The target is a DUF721 domain-containing protein from the Parcubacteria group.

Target sequence: MWTRLKNIIPLVTSRLNLEKQSEEQRIYLLWSSTISRAYGAEYRDRFKPTNFRNKTLFVTCPNSVWVNELQMKSGELAGKINQEIGFSAVERIKFFC

Starting nanobody, numbered sequentially along the chain: QVQLVESGGGLVQAGGSLRLSCAASRSISGINKMGWYRQAPGKQRELVADILSSGITFYADSVKGRFTIARDNAKNTAYLQMNSLKPEDTAVYYCNAIESSGDWRPLWGQGTQVTVSS

Modelled complex:
Amino acid sequence: MWTRLKNIIPLVTSRLNLEKQSEEQRIYLLWSSTISRAYGAEYRDRFKPTNFRNKTLFVTCPNSVWVNELQMKSGELAGKINQEIGFSAVERIKFFC
Amino acid sequence: QVQLVESGGGLVQAGGSLRLSCAASRSISGINKMGWYRQAPGKQRELVADILSSGITFYADSVKGRFTIARDNAKNTAYLQMNSLKPEDTAVYYCNAIESSGDWRPLWGQGTQVTVSS
């Protein structure tokens, strides 16, 4: 009895954590997919998402030239992610090198 | 739909030059990226050079300093100037474009053969 109950409680907690991770991981996958569509598959790993909080996606770039390029397109990039996910999940994208 | 037509390939001696052209059927300003890939027999297709609507360029390490990519928005055309050609540059060169709006669907040309003899 105790052993079965003990296993059930951690499984419920794990499911809730997977749901939170699933949403964040979905945004990261949509970022990768969006970059691949915008620039080609060779660009998928050049701009890595590092954090997502407060509707803000944080992304690393190789240099400041790419920061400027992506910042100018940030509204369009966020719009494509939101279009795929079906609501305004991403309000801002911040780029840094 | 945007159509891509490549030209300028051919046979050239090592050390020679060729200029590839890729004409798009509508304004290049509506194209997020335009560039060339190449594929040699038995190898995977690789990115050679591209140019973004902002003017930012990329070159593969193997062609840096020898190849130059440019856009002519008035002619809806991108150019790849290939200097100091080597036998290793022998491949089919494919123009590629990605639209800056709509569905960002990739577009490909038919390919043009470049052969560099020693």

Every structure and binding outcome here is predicted by computation rather than measured.

## Candidate 1: L52G and F58L

Is binding stronger or weaker with L52G and F58L in the binder's CDR2?

Prediction: Weaker, so the starting nanobody remains the working design. Its Leu52 rests against target Tyr39, Trp66 and Glu69, and its Phe58 against target Arg46. The variant cannot be placed reliably, so its contacts are unknown. Removing the side chain at 52 plausibly leaves a gap beside two aromatic rings, though F58L may contribute.

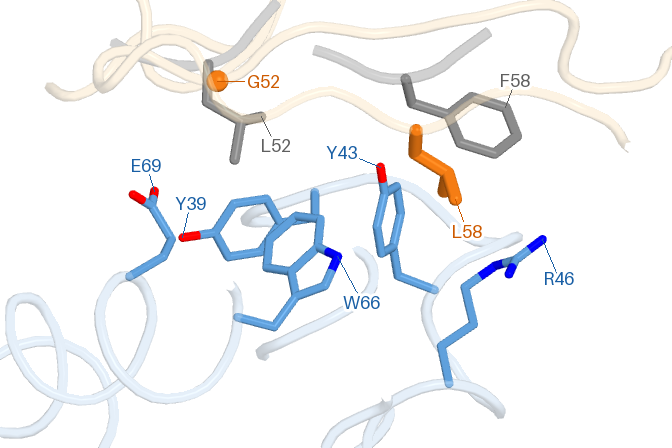
L52G and F58L near target Tyr39, Arg46 and Trp66, with old side chains in gray, new ones in orange and target residues in blue. Each close-up shows one of several predicted models, with close polar atoms joined by dashes; the discussion ignores those that don't recur across predictions.

## Candidate 2: I98R and G102P

Do I98R and G102P, in CDR3, weaken or strengthen the association?

Prediction: They do neither, and the working design stays. Like Ile98, binder Arg98 lies against target Tyr39, but it trades contact with Ala38 for a hydrogen bond to the backbone of Arg37. Binder Pro102 loses the backbone hydrogen bond that glycine makes to target Lys80. Gains and losses may cancel.

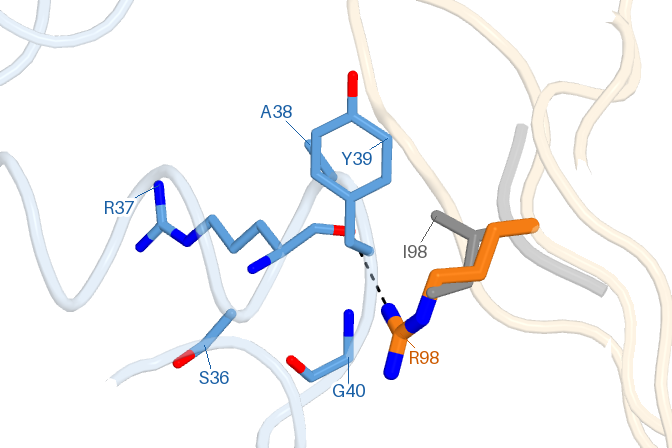
I98R beside target Arg37, Ala38 and Tyr39.

## Candidate 3: S53Y and W104L

Do S53Y and W104L leave binding intact?

Prediction: No, they impair it severely and are discarded. Binder Ser53, in CDR2, has no steady contact here. CDR3's Trp104, however, nestles among target Thr34, Arg37, Ala38, Glu76, Leu77 and Lys80 and hydrogen-bonds to Glu76. Leucine probably fills too little of that space, but the variant has no dependable bound structure, and the bulky new tyrosine could also interfere.

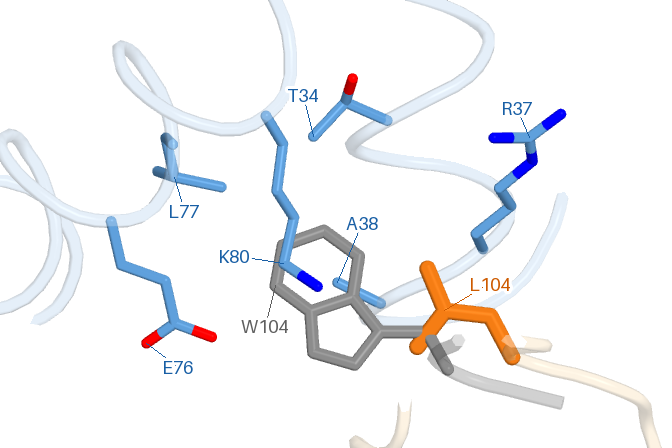
W104L among target Thr34, Arg37, Ala38, Glu76, Leu77 and Lys80.

## Candidate 4: L52F and P106S

Is the version with L52F and P106S a better binder than the working design?

Prediction: Yes, and both mutations carry forward. Binder Phe52 keeps target Tyr39 and Trp66 and exchanges Glu69 for Tyr43, giving its ring three aromatic neighbours. That may outweigh two lost contacts, from binder Lys33 to target Tyr39 and from binder Gly102 to target Lys80. CDR3 position 106 has no steady contact before or after, though replacing proline could affect the loop.

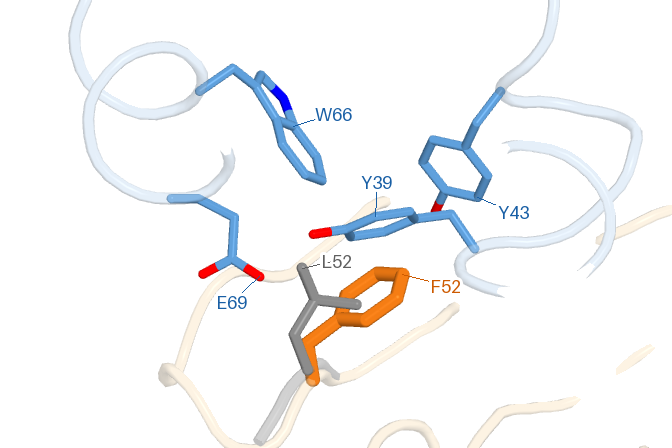
L52F with target Tyr39, Tyr43, Trp66 and Glu69.

## Candidate 5: D50R and I56D

Which word fits binding after the CDR2 mutations D50R and I56D: stronger or weaker?

Prediction: Much weaker, so neither is kept. Binder Asp50 hydrogen-bonds to target Tyr43, while binder Ile56 covers target Val65, Trp66 and Glu69. No convincing complex emerges for the variant. Arginine may be too long for the first site, and aspartate would bring a negative charge to a largely nonpolar patch beside a glutamate.

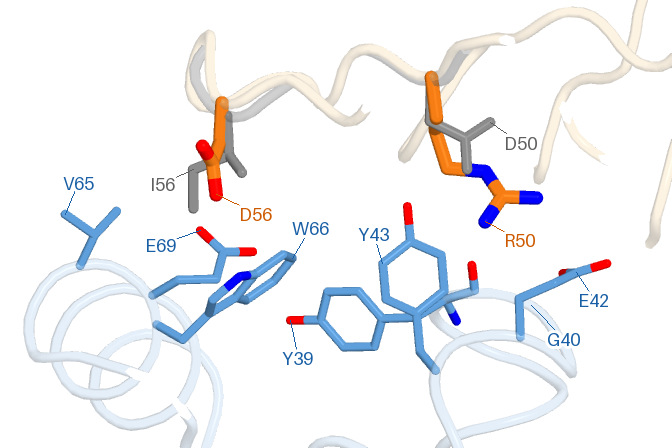
D50R and I56D laid onto the earlier design's pose, near target Tyr43, Val65, Trp66 and Glu69.

## Candidate 6: N32I and D103G

Does pairing N32I with D103G loosen or tighten the binder's hold?

Prediction: It loosens it greatly, and the pair is dropped. In CDR1, Asn32 hydrogen-bonds to target Lys73, which isoleucine can only lean against. In CDR3, Gly103 gives up aspartate's salt bridge to target Lys80 and backbone hydrogen bond to Arg37. Packing elsewhere shows both gains and losses, leaving the missing polar bonds as a likely cause.

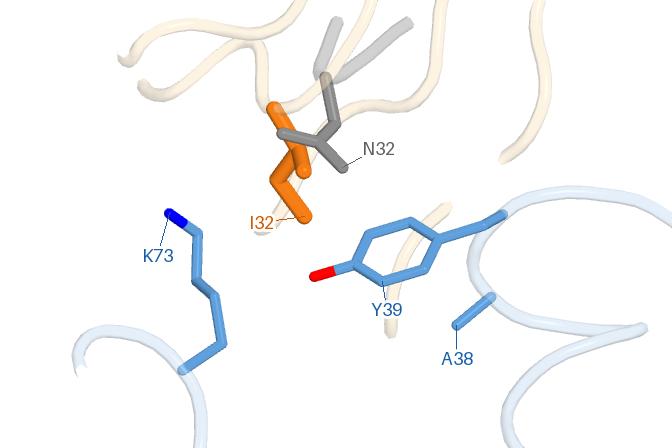
N32I near target Ala38, Tyr39 and Lys73.

## Candidate 7: I31F and F58G

Does binding survive I31F and F58G?

Prediction: Yes, it improves, and both join the working design. CDR1 position 31 makes no lasting target contact with either side chain, and binder Gly58 loses the ring that lay against target Arg46. The contacts don't explain the gain, but they suggest that touching Arg46 is optional.

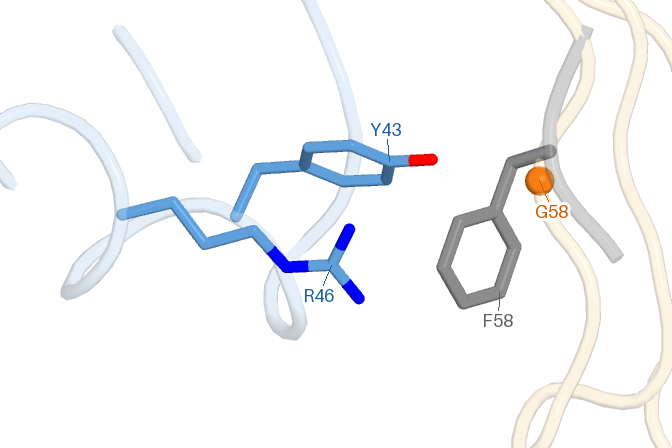
F58G beside target Tyr43 and Arg46.

## Candidate 8: F52L and S106P

Does restoring two starting residues, through F52L and S106P, make a better binder?

Prediction: No, a poorer one, so Phe52 and Ser106 stay. Binder Leu52 regains target Glu69 but leaves Tyr43. Binder Trp104 loses its hydrogen bond to target Glu76, while the binder's Gly102 recovers one to target Lys80. This agrees with candidate 4, again without separating the two positions.

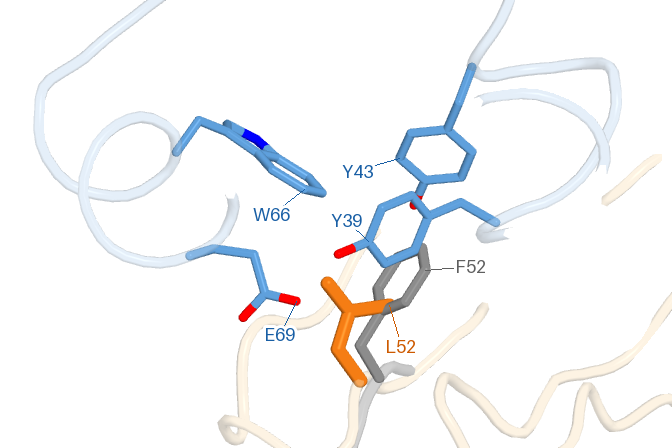
F52L among target Tyr39, Tyr43, Trp66 and Glu69.

## Candidate 9: F52R and D103E

Stronger or weaker: how does the variant with F52R and D103E bind?

Prediction: Far weaker, and it is set aside. Binder Arg52 still reaches target Tyr39 and Trp66 but not Tyr43, and binder Ile56 slips off target Glu69. Binder Glu103 forms a salt bridge with target Arg37, which aspartate only grazes in the working design. Placing a charge against the aromatic patch may cost more than that bridge returns.

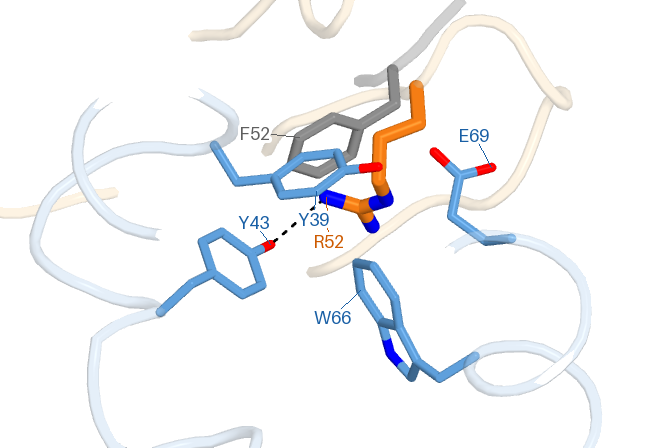
F52R facing target Tyr39, Tyr43, Trp66 and Glu69.

## Candidate 10: F52M and I56V

Do F52M and I56V weaken or strengthen the association?

Prediction: They do neither, leaving the working design unchanged. Binder Met52 touches the same three target aromatics as phenylalanine, plus Glu69. The binder's shorter Val56 holds target Val65 and Trp66 but loses Glu69, and binder Ser53 gains a hydrogen bond to target Lys73. Both replacements are hydrophobic, which probably helps the site accept them.

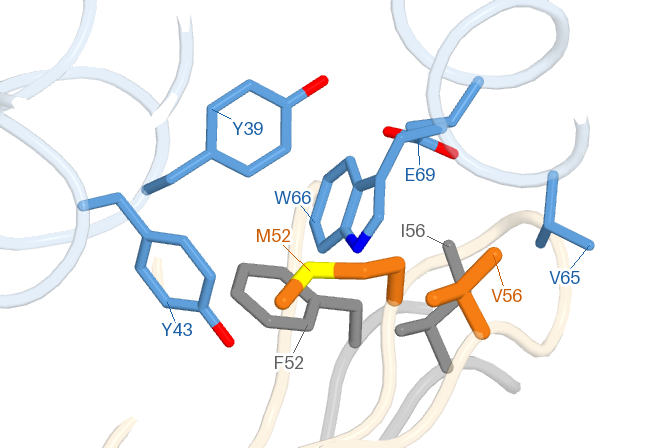
F52M and I56V with target Tyr39, Tyr43, Val65, Trp66 and Glu69.

## Candidate 11: N32K and F52Y

Is binding preserved with N32K and F52Y?

Prediction: No, it suffers badly, and neither mutation stays. Binder Asn32 hydrogen-bonds to target Lys73 and the backbone of Ala38, so lysine would put one positive charge near another. Binder Tyr52 would need room for a hydroxyl where phenylalanine meets the target's aromatics. Both explanations are tentative because the variant's placement is uncertain.

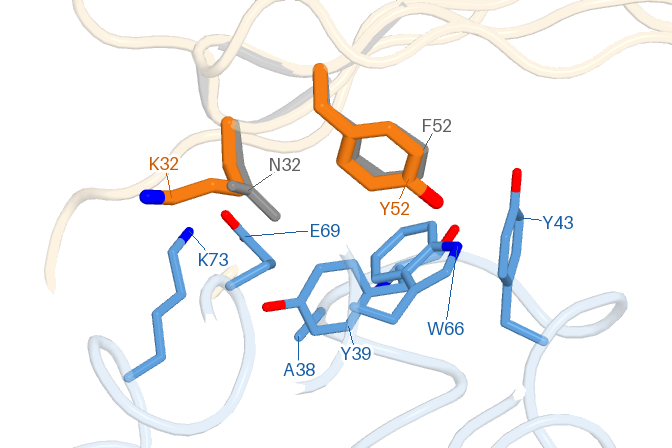
N32K and F52Y overlaid on the earlier design's pose, near target Ala38, Tyr39, Tyr43, Trp66 and Lys73.

## Candidate 12: D50E and S101I

Does the version with D50E and S101I outperform the working design?

Prediction: No, it is a far poorer binder and is dropped. Binder Glu50 retains the hydrogen bond and packing with target Tyr43, but its extra carbon brings its charge close to target Glu42. CDR3's Ile101 settles against target Lys73 and Glu76, where serine only brushes Glu76, and binder Trp104 loses its hydrogen bond. Charge repulsion is a plausible culprit, though it is not tested alone.

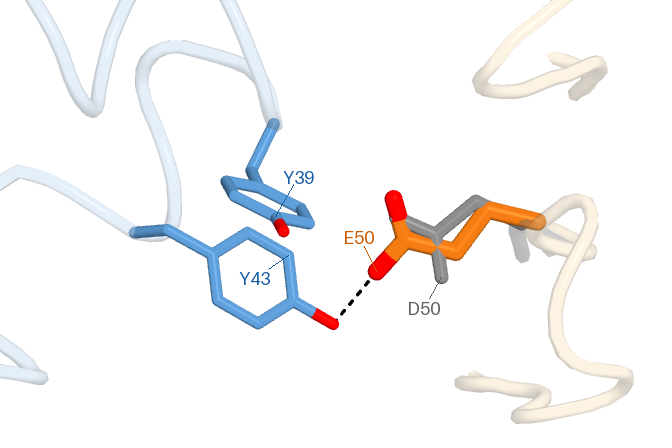
D50E beside target Tyr39 and Tyr43.

## Candidate 13: S101D and W104F

Is binding stronger or weaker after S101D and W104F?

Prediction: About equal, so the working design stands. Binder position 101 hardly reaches target Glu76 either way. Binder Phe104 keeps target Arg37, Ala38, Glu76 and Leu77, losing Thr34, Lys80 and the hydrogen bond to Glu76. Set beside the leucine in candidate 3, this suggests that an aromatic ring matters more than that bond.

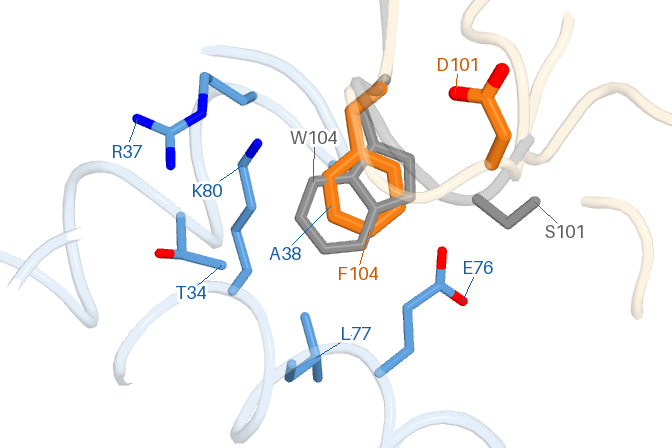
S101D and W104F near target Arg37, Ala38, Glu76 and Leu77.

## Candidate 14: F52T and G102T

Do F52T and G102T loosen or tighten the association?

Prediction: They tighten it, and both carry forward. Binder Thr52 keeps target Tyr39 and Trp66 but loses Tyr43. Binder Thr102, like glycine, only skims target Lys80, and binder Trp104 loses its hydrogen bond to target Glu76. These contacts leave the improvement unexplained, but position 52 evidently can do without a ring.

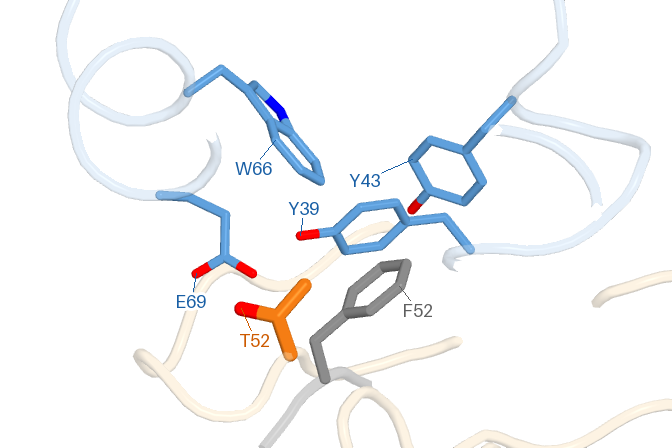
F52T with target Tyr39, Tyr43, Trp66 and Glu69.

## Candidate 15: I56T and D103M

Do I56T and D103M leave binding intact?

Prediction: No, they impair it sharply and are left behind. Threonine would offer target Val65, Trp66 and Glu69 less nonpolar surface than binder Ile56 does. Binder Asp103 hydrogen-bonds to target Arg37 through its own backbone, so methinine might act by reshaping the loop. Without a trustworthy model of this complex, either could be responsible.

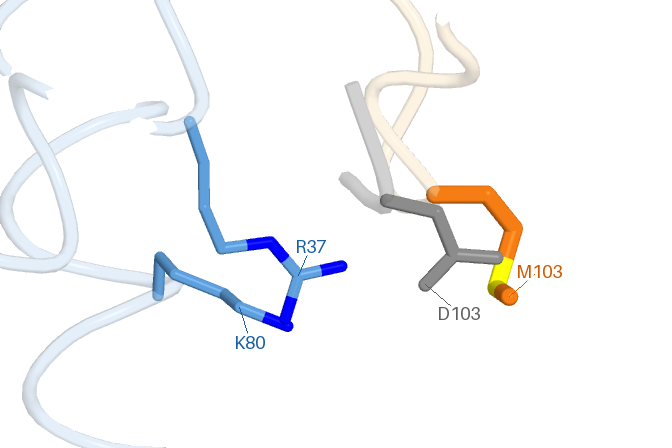
D103M near target Arg37 and Lys80.

## Candidate 16: S54K and I56Y

Is the version with S54K and I56Y the better binder?

Prediction: No, it is much poorer, and the working design stays. CDR2's Ser54 hydrogen-bonds to target Glu69, next to the patch under binder Ile56. Lysine would complement that glutamate's charge, but both replacements are larger and may crowd the helix. The variant's binding position is too uncertain to check this.

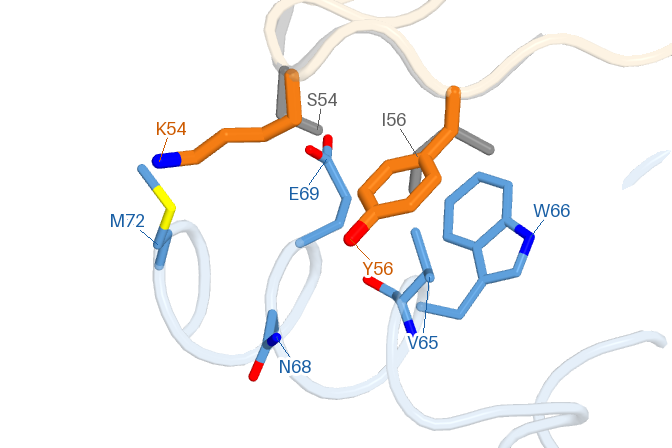
S54K and I56Y laid onto the earlier design's pose, near target Val65, Trp66 and Glu69.

## The final design

Candidate 14 is the best overall, with a confidently modelled interface and far better predicted binding than the start. It carries I31F, L52T, F58G, G102T and P106S.

Final sequence: QVQLVESGGGLVQAGGSLRLSCAASRSISGFNKMGWYRQAPGKQRELVADITSSGITGYADSVKGRFTIARDNAKNTAYLQMNSLKPEDTAVYYCNAIESSTDWRSLWGQGTQVTVSS

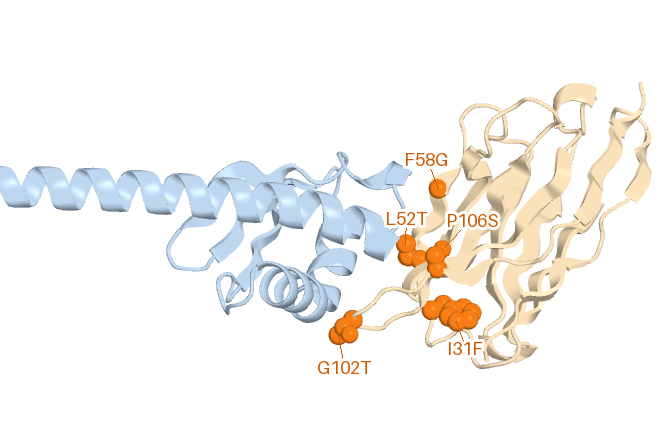
The whole final complex, with the target pale blue, the binder pale orange and side chains that differ from the start as orange spheres.

## What this target wants

Because the mutations come in pairs, preferences at single positions are inferences. The predictions favor an aromatic ring at binder position 104, against target Arg37, Ala38, Glu76 and Leu77. They favor isoleucine or valine at binder position 56, over target Val65 and Trp66. Binder position 52 suits an uncharged side chain touching target Tyr39 and Trp66: threonine appears in the best design, with phenylalanine and methionine also workable.

Around these, the predictions favor short polar residues: binder Asn32 for target Ala38 and Lys73, binder Asp50 for target Tyr43, binder Ser54 for target Glu69, and binder Asp103 near target Arg37. The binder's Lys33 and Ile98 add contact with target Tyr39, while its untested framework residues Tyr37 and Leu47 meet target Glu42.

On the binder, the predictions argue against glycine, arginine or tyrosine at 52, polar or bulky residues at 56, leucine at 104, longer charged side chains at 50 or 54, and replacing Asn32 or Asp103.